Student: An arginine on a helix of the target, a bacterial transcriptional regulator, meets both helices that our 69-residue minibinder presents to it.

The target is: MPTSTRFAVAIHILTDIALHHGQAVRSEDIARSVNTNPTVVRRLLGALADAGLTYSQMGQGGGALLARPPEQISLLDIYRAVEDPLYFTLHRSKPNPKCYIGHNITPVLENEFLRITCVLETALAETTIADMANRVEDCAGFPFKPSNLGQQEAK

The starting binder is: DEYEKLYYAYLKIFREIAEKTEDKTVRRIAESIIRFLERQRRKGRLNAQIFKYAARTLKVILKLLEKEQ

Modelled complex:
Amino acid sequence: MPTSTRFAVAIHILTDIALHHGQAVRSEDIARSVNTNPTVVRRLLGALADAGLTYSQMGQGGGALLARPPEQISLLDIYRAVEDPLYFTLHRSKPNPKCYIGHNITPVLENEFLRITCVLETALAETTIADMANRVEDCAGFPFKPSNLGQQEAK
Amino acid sequence: DEYEKLYYAYLKIFREIAEKTEDKTVRRIAESIIRFLERQRRKGRLNAQIFKYAARTLKVILKLLEKEQ
Repeated sequence: MPTSTRFAVAIHILTDIALHHGQAVRSEDIARSVNTNPTVVRRLLGALADAGLTYSQMGQGGGALLARPPEQISLLDIYRAVEDPLYFTLHRSKPNPKCYIGHNITPVLENEFLRITCVLETALAETTIADMANRVEDCAGFPFKPSNLGQQEAK
Repeated sequence: DEYEKLYYAYLKIFREIAEKTEDKTVRRIAESIIRFLERQRRKGRLNAQIFKYAARTLKVILKLLEKEQ
């Protein structure tokens, strides 16, 4: 069954990685945080990597990393990476041109959809993953501290 | 071929907008659609729907730039 959760999960993945501040995050750890199958996370990481938002580091201590600074990753970038780019579509068939409403409705709909799209994409472009990471910490009331951050002994 | 010419035309337009605009939001929208179009070309997916999306994004940008006046 298709779900509309791809965008939310993609934001969650990138926010998780951003809060790790350059420490690679395993897909299994992200999947635990999301509460989903690691295969779902790896598939979304593939789409995000294809869009140039993440990359993978191999080997011991490997995992996912941001490909750009979190303040340079907008929600619009994420939406275009993981969702169908069309927000609204018109009728499958041309409305009846001999009907008063059918003859006139298409440009009215097009204008209204453009107005709504402008508002939507402006909002998506204004919020970054850095903003989301900050808001997560604000909501929690204290900063996130990843395991093993800066505390690793030699080796 | 026709889609290839249209692709390069849109990229030129969006790159010029991104370079010249002082509006941070307009720049982000332009840069985002550039990356999207580049990805679609790489996947061999340039089609009429992709260019309808590009055209709508250009209309969004023009509307935002119009409001600056």

How do they fit together?

Tutor: That arginine is target Arg80. Binder helix 2 runs past it, reaching from target Glu126 to Asp50, while helix 3 touches target Pro85, Leu114 and Cys118. All structures and binding effects here are computed predictions, with no experimental measurements behind them.

Student: The first step changes binder threonine 57 to serine and valine 60 to asparagine. Is that a downgrade?

Tutor: No, a predicted upgrade, and it becomes the working design. On helix 3, Ser57 keeps the hydrogen bond to target Arg80. Asn60 still rests against target Cys118, but adds hydrogen bonds to its backbone and to Thr122, which valine's side chain cannot make. That plausibly helps, though the substitutions share the credit.

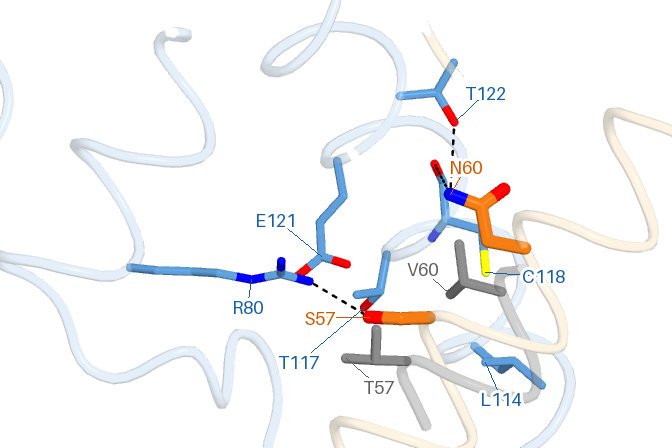
Valine 60 to asparagine and threonine 57 to serine, with old side chains gray, new ones orange, and target residues, including Arg80, Cys118 and Thr122, blue. In every panel, a dashed line is a polar contact in that particular model; the text counts only contacts that most of the models share.

Student: What do arginine 42 to histidine and tyrosine 53 to phenylalanine do to the complex?

Tutor: They are predicted to weaken it greatly. Arg42 forms a salt bridge with target Asp50, and Tyr53 hydrogen-bonds to target Asp84. Mostly neutral histidine and a ring without its hydroxyl would probably lose both links, but the variant cannot be placed reliably.

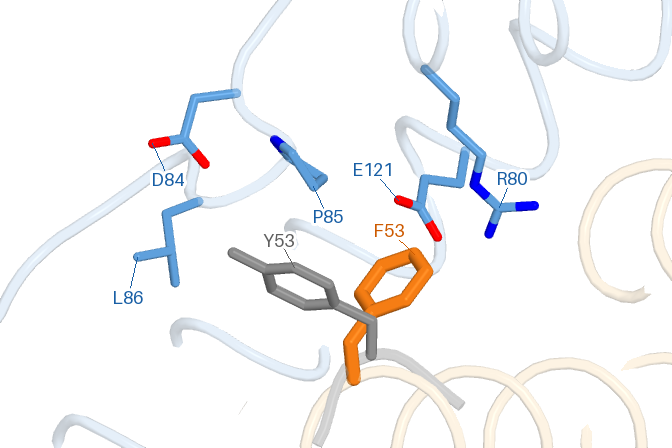
Tyrosine 53 to phenylalanine, laid onto the earlier pose near target Asp84, Pro85 and Leu86.

Student: In which direction do arginine 39 to tyrosine and arginine 56 to valine push binding?

Tutor: Downward, as modelled. The arginines hydrogen-bond to the target backbone at Arg80 and Pro85, respectively. Both bonds disappear, leaving Tyr39 against target Asp50 and Val56 against target Leu114. Binder Lys43 also loses its salt bridge.

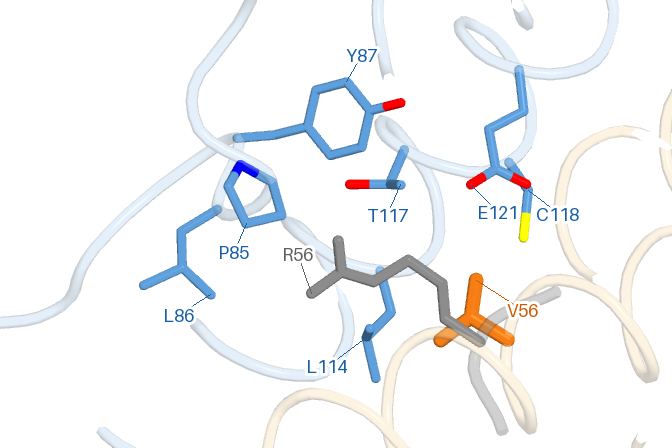
Arginine 56 to valine, near target Pro85, Leu114 and Thr117.

Student: What is expected from lysine 43 to histidine with serine 57 to lysine?

Tutor: Binding is likely much impaired, and no dependable arrangement emerges. Histidine probably forfeits the salt bridge to target Asp50, while lysine would put a positive charge beside target Arg80, serine's former partner.

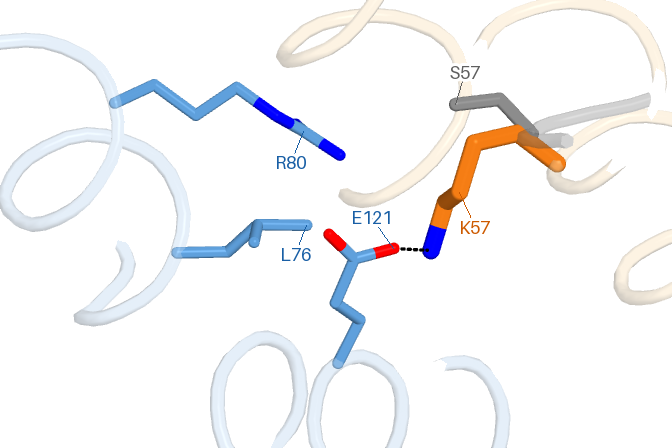
Serine 57 to lysine, with target Leu76, Arg80 and Glu121.

Student: Do lysine 59 to valine and asparagine 60 to tryptophan help or hurt?

Tutor: They hurt badly in the prediction. Position 59 loses its faint touch on target Leu114. Trp60 reaches target Val119 and still bonds to Thr122, but loses the bond to the Cys118 backbone. Contacts with target Pro85 also go, suggesting that the bulky ring may shift the binder.

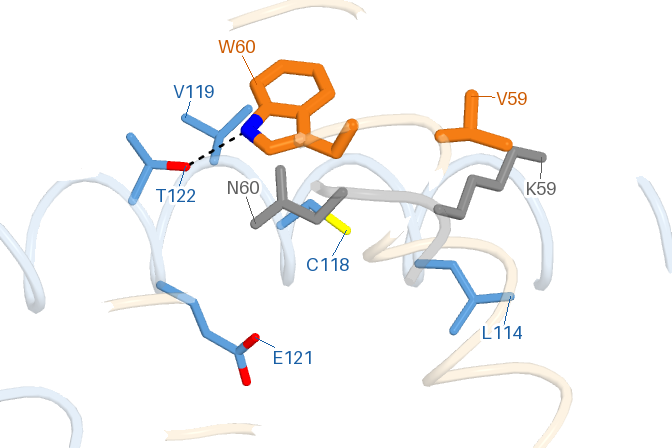
Asparagine 60 to tryptophan and lysine 59 to valine, near target Leu114, Cys118 and Thr122.

Student: With isoleucine 33 to lysine and lysine 43 to histidine, would binding get stronger?

Tutor: No, it is expected to weaken. Ile33, on helix 2, lies against target Arg80. Lysine gains a salt bridge to target Glu121 but brings like charge near Arg80, which loses its hydrogen bonds to binder Ser32 and Ser57. His43 trades the salt bridge with target Asp50 for a hydrogen bond.

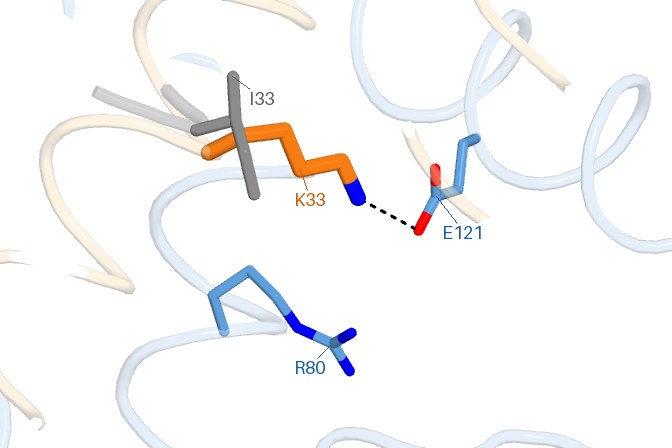
Isoleucine 33 to lysine, with target Arg80 and Glu121.

Student: Should tyrosine 53 to leucine with serine 57 to tyrosine count as a downgrade?

Tutor: No, essentially a lateral move in predicted binding, so the working design stays. The binder sits differently, however. Position 53 leaves the target loop around Pro85 for Leu76, Glu121 and Thr122, while position 57 leaves target Arg80 to bond with Thr117, Cys118 and Glu121. Similar outcomes can hide different interfaces.

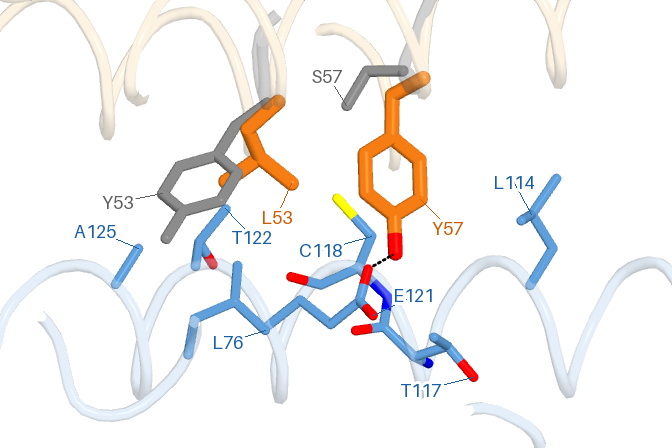
Tyrosine 53 to leucine and serine 57 to tyrosine, with the old binder laid onto the new pose near target Leu76, Cys118 and Glu121.

Student: What do aspartate 23 to asparagine and threonine 25 to valine do to the complex?

Tutor: They strengthen it in the model, and both join the working design. The contacts don't explain why: loop position 23 has no lasting target contact either way, and Val25 leans on target Glu126 as threonine does.

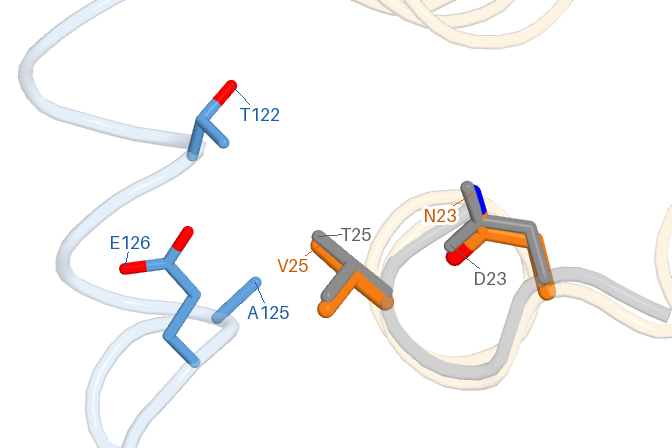
Threonine 25 to valine and aspartate 23 to asparagine, with target Ala125 and Glu126.

Student: Which way do arginine 56 to histidine and leucine 64 to tyrosine push binding?

Tutor: Sharply downward, by prediction. In the working design, Arg56 now touches target Tyr87, Leu114 and Thr117, bonds to the Pro85 backbone and pairs with Glu121. The shorter histidine retains only Leu114. Tyr64, like leucine, rests on target Thr122.

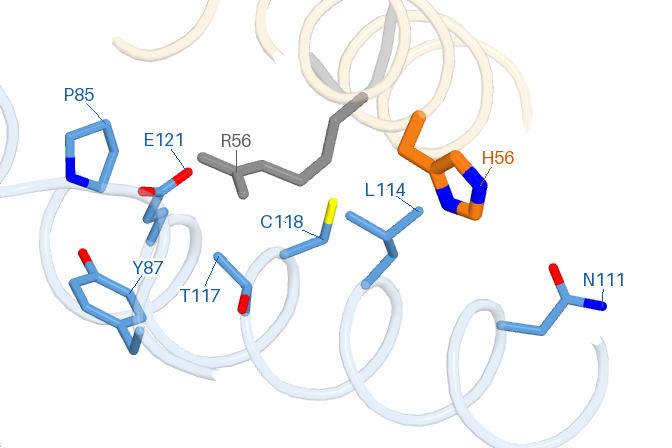
Arginine 56 to histidine, near target Pro85, Leu114 and Glu121.

Student: What should we expect of valine 25 to tryptophan with isoleucine 33 to tyrosine?

Tutor: Likely far poorer binding, with no trustworthy placement. The original side chains fit against target Glu126 and Arg80, respectively, so two large rings may crowd this face of helix 2.

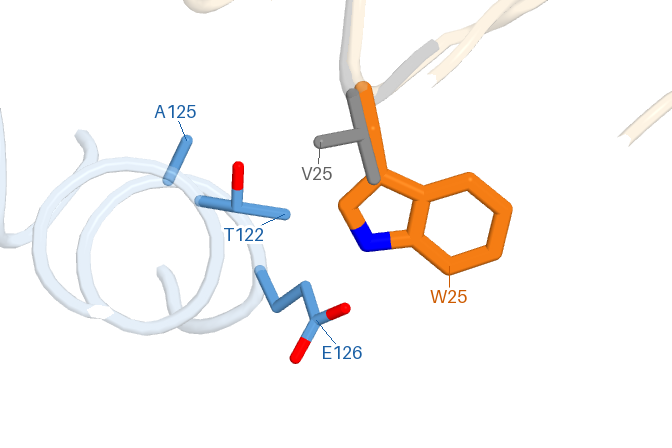
Valine 25 to tryptophan, laid onto the earlier pose near target Ala125 and Glu126.

Student: Do valine 25 to isoleucine and arginine 56 to alanine help or hurt?

Tutor: They hurt computed binding greatly. Ile25 adds contact with target Ala125, but Ala56 only grazes target Leu114 and Cys118. Losing arginine's packing and polar bonds probably outweighs that gain.

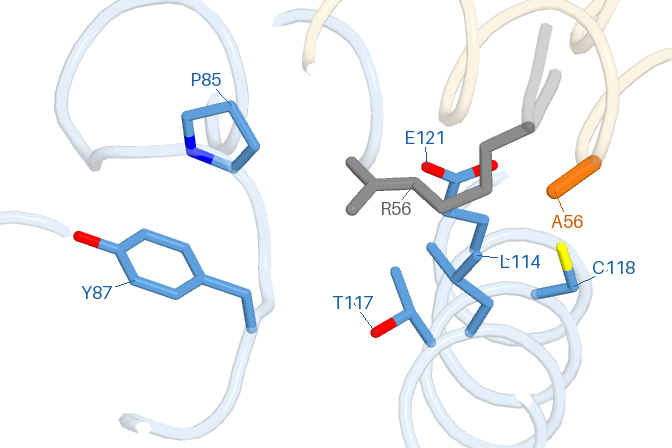
Arginine 56 to alanine, near target Leu114, Cys118 and Glu121.

Student: Would tyrosine 53 to glutamate and asparagine 60 to glutamine tighten binding?

Tutor: No, it is predicted to weaken greatly. Glu53 leaves target Asp84 and Pro85 for a salt bridge with Arg80, but approaches the negative Glu121. Gln60 keeps asparagine's contacts, while binder Arg56 loses its hold on the target loop. Repulsion or glutamine's extra length could contribute.

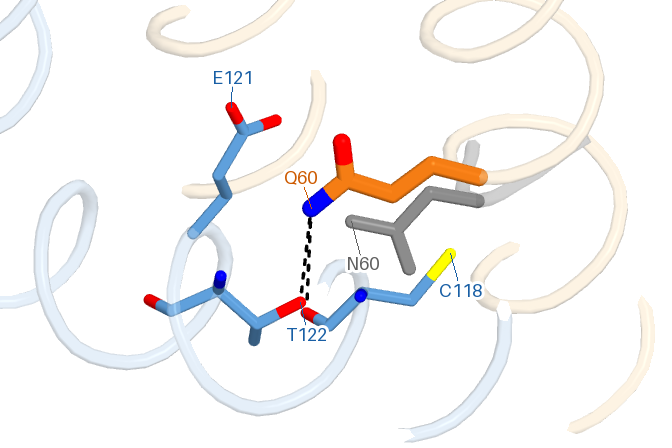
Asparagine 60 to glutamine, with target Cys118, Glu121 and Thr122.

Student: Is arginine 35 to tryptophan with arginine 56 to glutamine a downgrade?

Tutor: Yes, a large one in the model. Trp35 removes a like charge beside target Arg68 but gives up the salt bridge to Asp77. Gln56 still touches target Leu114 and Thr117 but loses Pro85, Tyr87 and Glu121. Leaving both target acids without their binder partners may be costly.

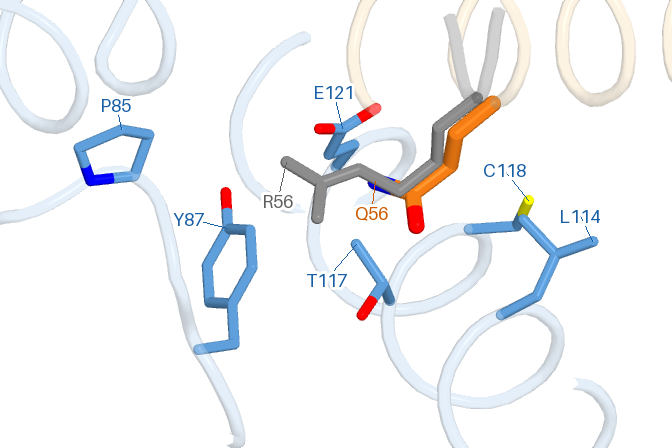
Arginine 56 to glutamine, near target Leu114, Thr117 and Glu121.

Student: What do isoleucine 33 to leucine and serine 57 to threonine do to the complex?

Tutor: They are expected to weaken it. Leu33 still meets target Arg80, but Thr57 only brushes it, and binder Arg56 loses its polar bonds. Threonine does bond to Arg80 in the starting design, so its fit seems to depend on its neighbours.

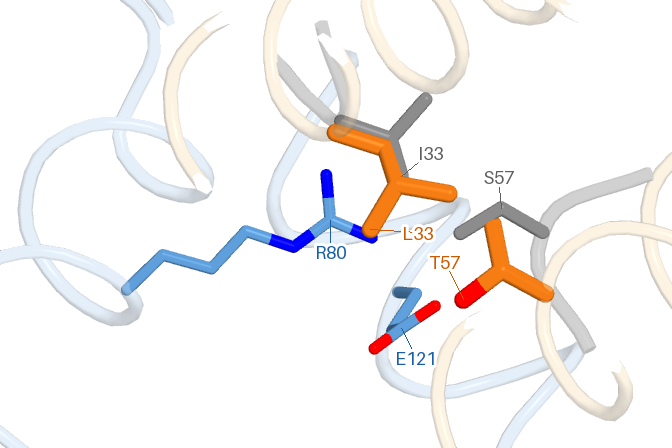
Serine 57 to threonine and isoleucine 33 to leucine, with target Arg80 and Glu121.

Student: Where do tyrosine 53 to glutamine and arginine 56 to isoleucine push binding?

Tutor: Upward, as predicted, and both enter the working design. Gln53 keeps target Pro85 but loses Asp84, and Ile56 touches only target Leu114. Elsewhere, binder Gln49 gains a hydrogen bond to target Tyr87, and binder Ser57 and Ile29 engage target Glu121. The pair may let the helices settle differently. Arginine is evidently replaceable here, though the contacts don't fully explain why this combination succeeds.

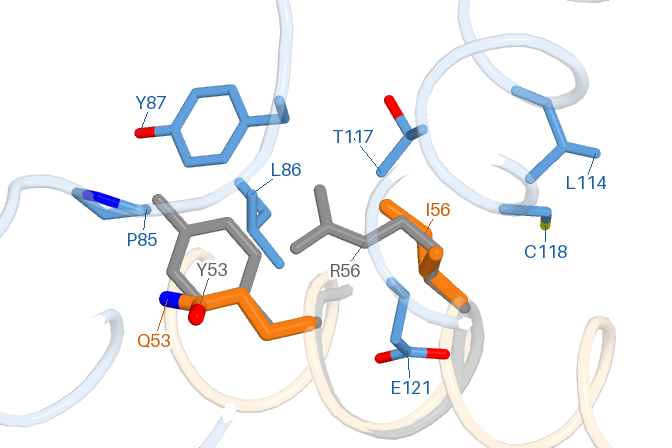
Arginine 56 to isoleucine and tyrosine 53 to glutamine, near target Pro85, Tyr87 and Leu114.

Student: What is the expected outcome of phenylalanine 36 to tyrosine with arginine 39 to leucine?

Tutor: Likely impaired binding. Either ring lies against target Arg80. Leu39 preserves packing with target Asp50 and Ala51 but cannot bond to the Arg80 backbone, and binder Arg42 loses its salt bridge to Asp50.

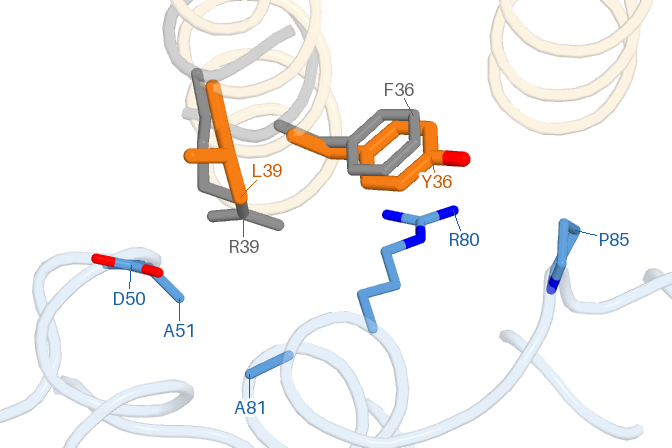
Arginine 39 to leucine and phenylalanine 36 to tyrosine, near target Asp50, Ala51 and Arg80.

Student: Do isoleucine 33 to glutamine and lysine 52 to leucine help or hurt?

Tutor: Neither, in the prediction, so this step is not kept. Gln33 still lies against target Arg80. Leu52 loses a marginal touch on target Tyr87, and binder Gln49 loses its hydrogen bond there, at no evident net cost.

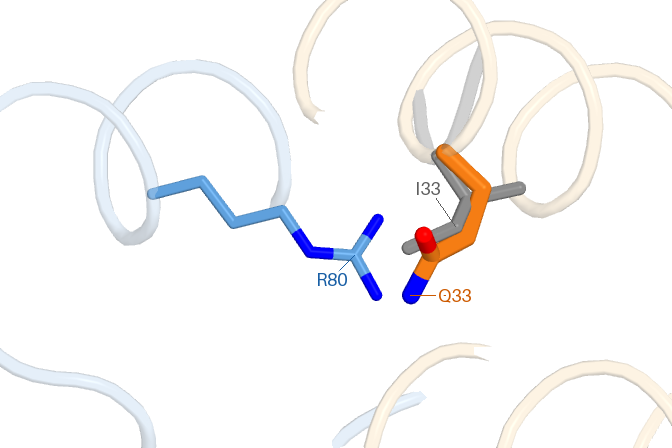
Isoleucine 33 to glutamine, beside target Arg80.

Student: Which design comes out best overall?

Tutor: The working design carrying Asn23, Val25, Gln53, Ile56, Ser57 and Asn60. It is predicted to bind far better than the start, with a confidently modelled interface.

Its sequence is: DEYEKLYYAYLKIFREIAEKTENKVVRRIAESIIRFLERQRRKGRLNAQIFKQAAISLKNILKLLEKEQ

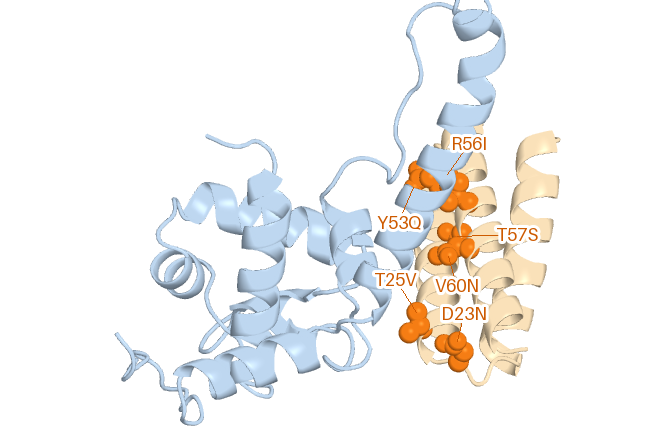
The final complex, with the target pale blue, the binder pale orange and side chains that differ from the start as orange spheres.

Student: So what does this target want from a binder?

Tutor: The predictions favor neutral side chains around target Arg80: small hydrogen-bonding serines at binder positions 32 and 57, with Ile33 and Phe36 for packing. Glutamine also appears tolerated at 33. They favor positive residues facing the target's acids, with binder Arg35 at Asp77 and binder Arg42 and Lys43 at Asp50, while binder Arg28 and Arg39 bond to the target backbone.

On helix 3, they favor asparagine's short amide at 60, bonding to target Cys118, Glu121 and Thr122, and Gln53 together with Ile56, against target Pro85 and Leu114. Binder Asn23 with Val25 is also preferred, for unclear reasons.

They disfavor added positive charge beside target Arg80, removing the binder's arginines at 35, 39 or 42, and tryptophan at 25 or 60. Every step changes two residues, so each single-position preference remains an inference.